Client: My target is a bacterial peroxiredoxin: MEKWVLQVMTGENWEHVLMMVKQNLERVDLKVVALGKAVVPLFAPGKVRQAMEEAVANGLNLEICTVSMEGAGLSGAELPKGATAQPGLVAISEARQQGYTYFVVA
My starting antibody Fv is: VH: EVQLVESGGGLVQPGGSLRLSCAASGFTFSFYGMSWVRQAPGKGLEWVASIIPAVDLIDYADSVKGRFTISADTSKNTAYLQMNSLRAEDTAVYYCARISNYGFALDLWGQGTLVTVSS VL: DIQMTQSPSSLSASVGDRVTITCRASQDISDLLAWYQQKPGKAPKLLIYSADSLESGVPSRFSGSGSGTDFTLTISSLQPEDFATYYCQQSNGNVGTFGQGTKVEIK
How does it sit?

Consultant: Every structure and outcome here is a computed prediction, untested by experiment. Numbering runs sequentially along each chain; H: and L: mark the antibody's heavy and light chains, and unprefixed residues are the target's.

In CDR-H3, H:I99, H:N101 and H:F104 gather around L89, while H:Y102 reaches M9, L35 and S68. CDR-H1 covers V67 and P87, and CDR-H2 lies along the helix bearing V90, E94 and Q97. L:L32 rests on Y102 and V104, and L:N92 hydrogen-bonds to R96.

Client: H:S30 grazes V90, H:L57 grazes S93 and Q97, and H:Y102 lies against M9 and L35, hydrogen-bonding to S68. Does H:S30E/H:L57G/H:Y102R help, hurt or make no difference?

Consultant: It is predicted to hurt. The glutamate and glycine make only glancing contact, and the arginine keeps M9 but loses L35 and S68. A flexible, charged chain may suit this partly greasy patch less than a ring does, though three changes share the blame.

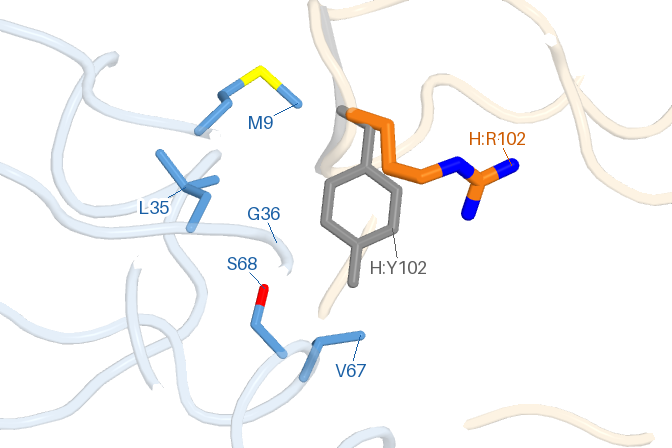
H:Y102R near M9, L35 and S68, with the old side chain gray, the new one orange and target residues blue. Only one of the repeated predictions is pictured each time, with dashes for its possible hydrogen bonds; the discussion ignores those that don't recur across predictions.

Client: How does H:G33L/H:Y102I/L:Y49R alter recognition? Besides the same tyrosine, it replaces H:G33, which brushes L89, and framework residue L:Y49, which brushes M9.

Consultant: Predicted recognition worsens sharply. The mutant has no reliable placement on the target, so there are no new contacts to read and the cause stays open.

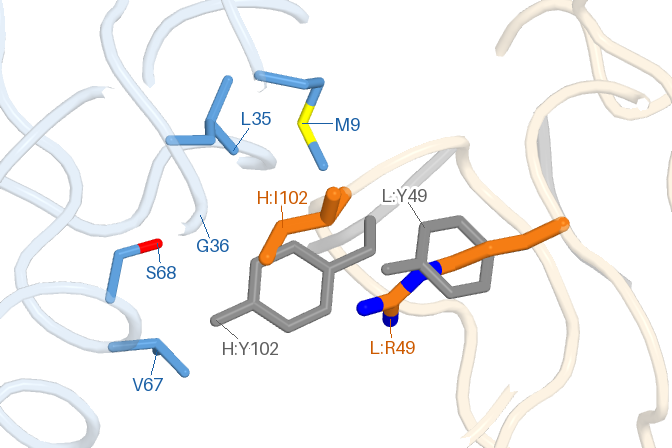
H:Y102I and L:Y49R laid onto the earlier pose, near M9, L35 and S68.

Client: Would H:Y102Q/L:D31S/L:N92L be a gain or a loss? Alongside that tyrosine's contacts, L:D31 skims V104 and A106, and L:N92 bonds to R96.

Consultant: A predicted loss. The glutamine only skims S68, the serine has no consistent contact, and the leucine grazes Y102 with no bond to R96. H:I99 also loses its packing on L89, and H:F104 on Y102. The loss of both packing and hydrogen bonds probably matters.

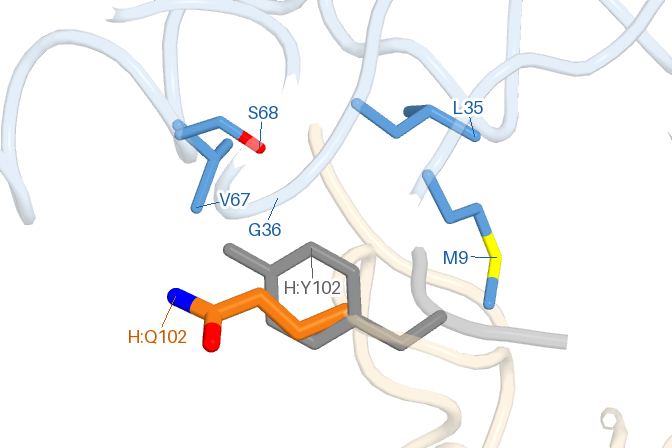
H:Y102Q beside M9, L35 and S68.

Client: H:Y32 rests on V67. Does H:Y32W retain, exceed or fall short of the starting design's binding?

Consultant: It falls short in the prediction. Tryptophan still rests on V67, and the mutant even adds contacts with Q97 and G36 elsewhere, so the contacts don't explain the drop.

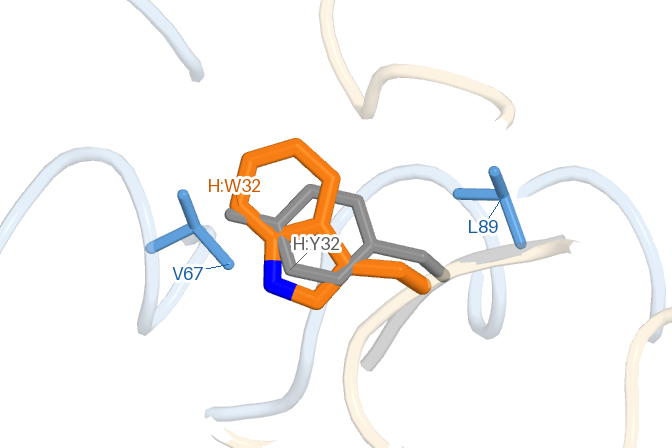
H:Y32W beside V67 and L89.

Client: H:N101 nestles against C65, V67 and L89 and hydrogen-bonds to the backbone of G88 and L89. How do you rate H:N101H?

Consultant: It is predicted to hurt badly. Histidine keeps V67 and L89 but loses C65 and both bonds. Backbone groups demand precise geometry, which the ring apparently misses in this setting.

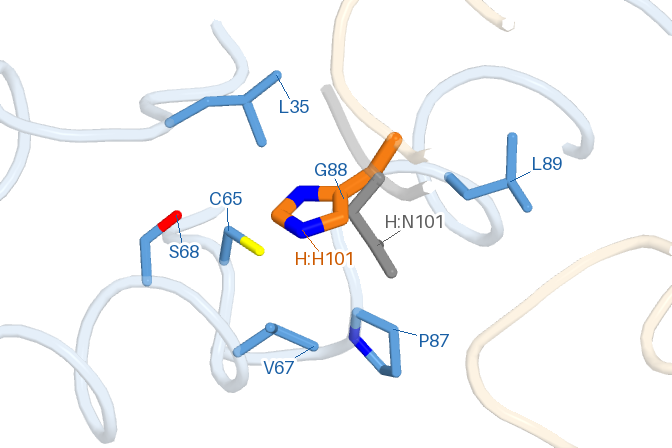
H:N101H among C65, V67, G88 and L89.

Client: What does H:I99L/H:S100Y/H:N101S do to recognition? Next to that asparagine, H:I99 presses on L89 and H:S100 just reaches it.

Consultant: Predicted recognition gets much worse. Leucine and tyrosine make only light contact. Serine meets G88 and L89 and forms a backbone hydrogen bond with Q7, but asparagine's two bonds are gone. The hold around L89 seems to loosen.

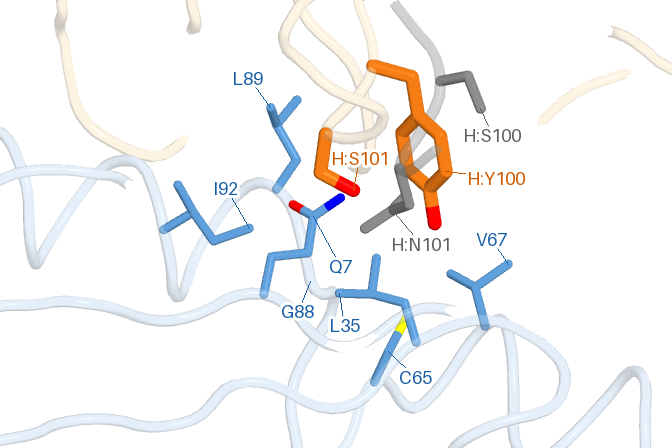
H:S100Y and H:N101S near Q7, C65, G88 and L89.

Client: H:F31 covers V67 and P87, while H:S100 and L:Y49 lightly touch L89 and M9 respectively. Is H:F31Y/H:S100P/L:Y49L a gain or a loss?

Consultant: A computed loss. Tyrosine keeps phenylalanine's contacts, proline still brushes L89, and leucine has no stable partner. H:N101 trades its two side-chain bonds for one backbone-to-backbone bond with L89. Proline may be reshaping the loop, but it is not tested alone.

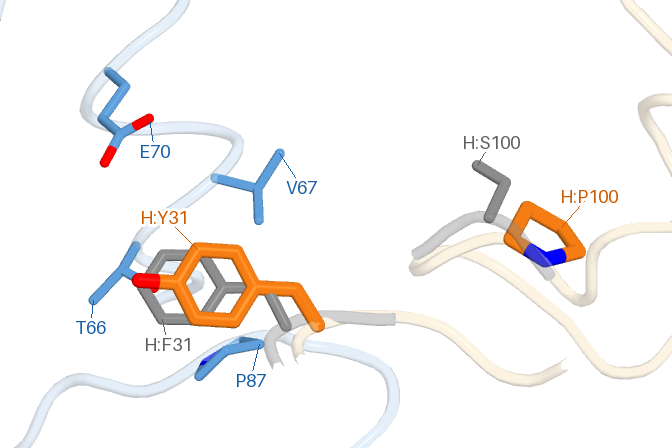
H:F31Y and H:S100P, with V67 and P87 shown.

Client: H:F104 lies against L89, I92 and Y102. Does H:F104L match, exceed or fall short of the best design so far?

Consultant: Its predicted binding falls far short. Leucine holds only L89, and contacts with Q97 and M9 vanish elsewhere. It is also hydrophobic, so the ring's size and flat shape probably matter.

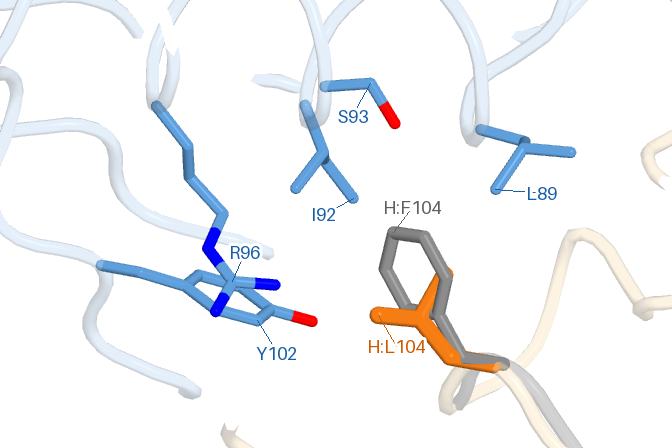
H:F104L near L89, I92 and Y102.

Client: H:V55 meets E94 and Q97, with a backbone bond to the latter; H:N101 bonds to G88 and L89; L:S53 has no regular partner. Does H:V55T/H:N101H/L:S53D help or hurt?

Consultant: It is predicted to help, and becomes the best design so far. Threonine, shaped like valine but bearing a hydroxyl, adds a hydrogen bond to S93 and keeps the one to Q97. Aspartate forms a salt bridge with K37. Histidine now contacts C65, V67, P87, G88 and L89 and bonds to the G88 backbone. Since it fares badly alone, its companions may compensate for it or help seat it.

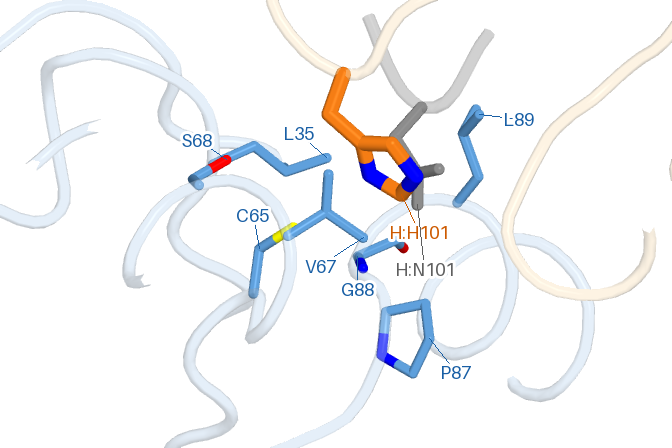
H:N101H within this mutant, near C65, V67, P87, G88 and L89.

Client: Building on that, how does H:T55R affect recognition? The threonine bonds to S93 and Q97 and touches E94.

Consultant: Predicted recognition deteriorates greatly. Arginine gains a salt bridge with E94 and a bond to Q86, but gives up both threonine bonds. H:Y32 also loses its packing on V67, and H:H101 on G88. The long side chain probably unsettles the fit more than its charge pairing repays.

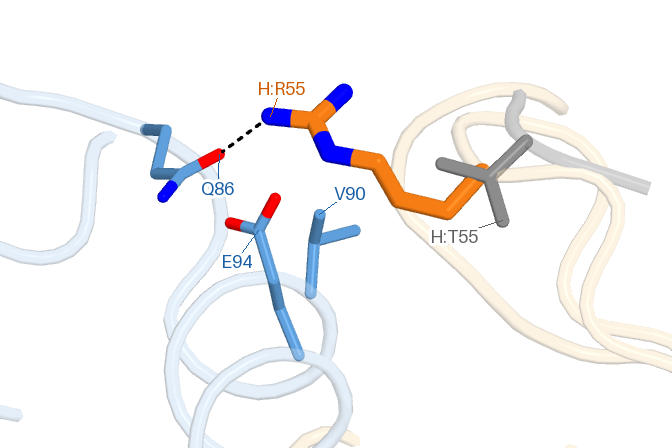
H:T55R near Q86, V90 and E94, with the old binder laid onto the new pose.

Client: L:G93 only brushes Y102. Would L:G93T be a gain or a loss?

Consultant: Neither: predicted binding is about the same, and the change is not kept. Threonine hydrogen-bonds to R96 and Y102, but such bonds may only replace those made with water.

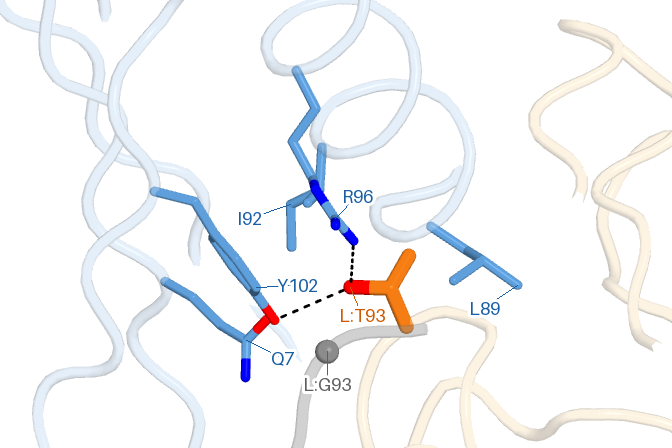
L:G93T near R96 and Y102, with the old binder laid onto the new pose.

Client: Here H:I99 sits on L89, L:L32 sits on V104, and L:Y49 skims K37. How does H:I99T/L:L32Y/L:Y49F measure up to the best design so far?

Consultant: It is predicted to fall far short. Threonine still meets L89, tyrosine keeps V104 while adding M9 and a bond to Q7, and phenylalanine makes no lasting contact. The contacts offer little explanation, though a hydroxyl beside greasy L89 could be costly.

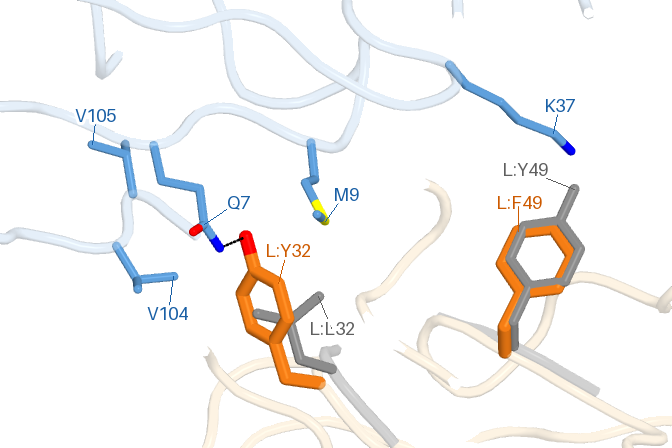
L:L32Y and L:Y49F near Q7, M9, K37 and V104.

Client: H:L57 now leans on S93 and R96. How do you rate H:L57E?

Consultant: It helps in the prediction and is carried forward. Glutamate hydrogen-bonds to S93 and forms a salt bridge with R96, while H:I52 regains L89. A carboxylate likely suits this polar, positively charged spot better than leucine.

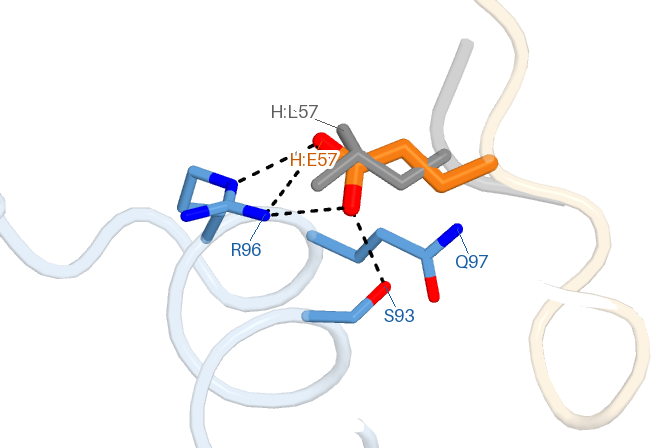
H:L57E beside S93, R96 and Q97.

Client: H:F31 covers V67 and P87, H:G33 brushes L89, and L:N92 now just grazes Y102 and V104. How does H:F31W/H:G33L/L:N92S change recognition?

Consultant: Predicted recognition is much poorer. Tryptophan and leucine gain no new partners, and serine drops out of steady contact. H:I52 loses its packing on S93, and H:I99 on L89, suggesting that added bulk displaces neighbours.

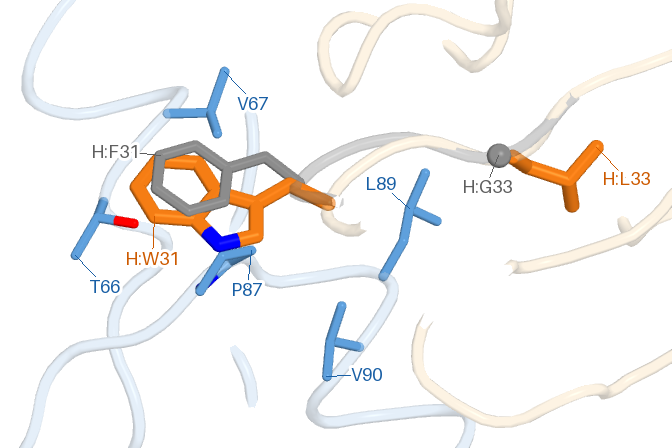
H:F31W and H:G33L near V67, P87 and L89.

Client: Is H:F31D/L:N92L/L:G93F a gain or a loss? H:F31 and L:N92 start with those same contacts, and L:G93 brushes Y102.

Consultant: A predicted gain, so all three changes stay. Aspartate keeps V67 and P87, and leucine has no steady partner. Phenylalanine spreads across L89, I92, S93, R96 and Y102. Filling that space is the likeliest benefit, though no mutant isolates it.

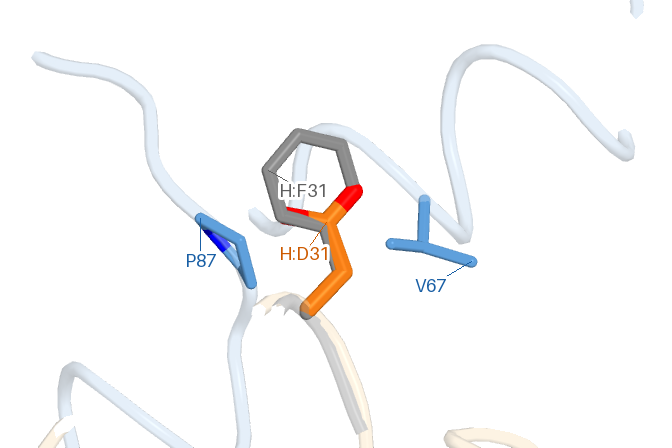
H:F31D beside V67 and P87.

Client: Which design comes out best overall?

Consultant: That one, with a confidently modelled interface and far better predicted binding than the start. It carries H:F31D/H:V55T/H:L57E/H:N101H/L:S53D/L:N92L/L:G93F.
Its sequence is: VH: EVQLVESGGGLVQPGGSLRLSCAASGFTFSDYGMSWVRQAPGKGLEWVASIIPATDEIDYADSVKGRFTISADTSKNTAYLQMNSLRAEDTAVYYCARISHYGFALDLWGQGTLVTVSS VL: DIQMTQSPSSLSASVGDRVTITCRASQDISDLLAWYQQKPGKAPKLLIYSADDLESGVPSRFSGSGSGTDFTLTISSLQPEDFATYYCQQSLFNVGTFGQGTKVEIK

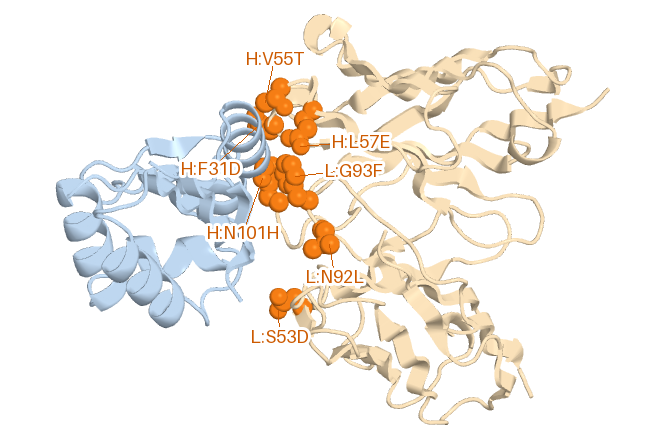
The whole final complex, target pale blue and binder pale orange, with side chains that differ from the start as orange spheres.

Client: So what does this target want from a binder?

Consultant: The predictions favor a hydrophobic core around L89, built from H:I99 and aromatic rings at H:104 and L:93. H:101 should hydrogen-bond to the backbone of G88 and L89, as asparagine does, or histidine with suitable accompanying changes. Tyrosine stays at H:102 near S68 and at H:32 on V67.

Around that core they favor matched polar groups: an acid at H:57 for R96 and, on evidence from a combined mutant, threonine at H:55 for S93 and aspartate at L:53 for K37.

They disfavor leucine at H:104, tryptophan at H:32 and arginine at H:55. Mutants that enlarge H:G33 or replace H:I99 or H:Y102 also fare worse, although always alongside other changes. A new hydrogen bond or salt bridge is no guarantee of better predicted binding, especially when existing contacts are given up for it.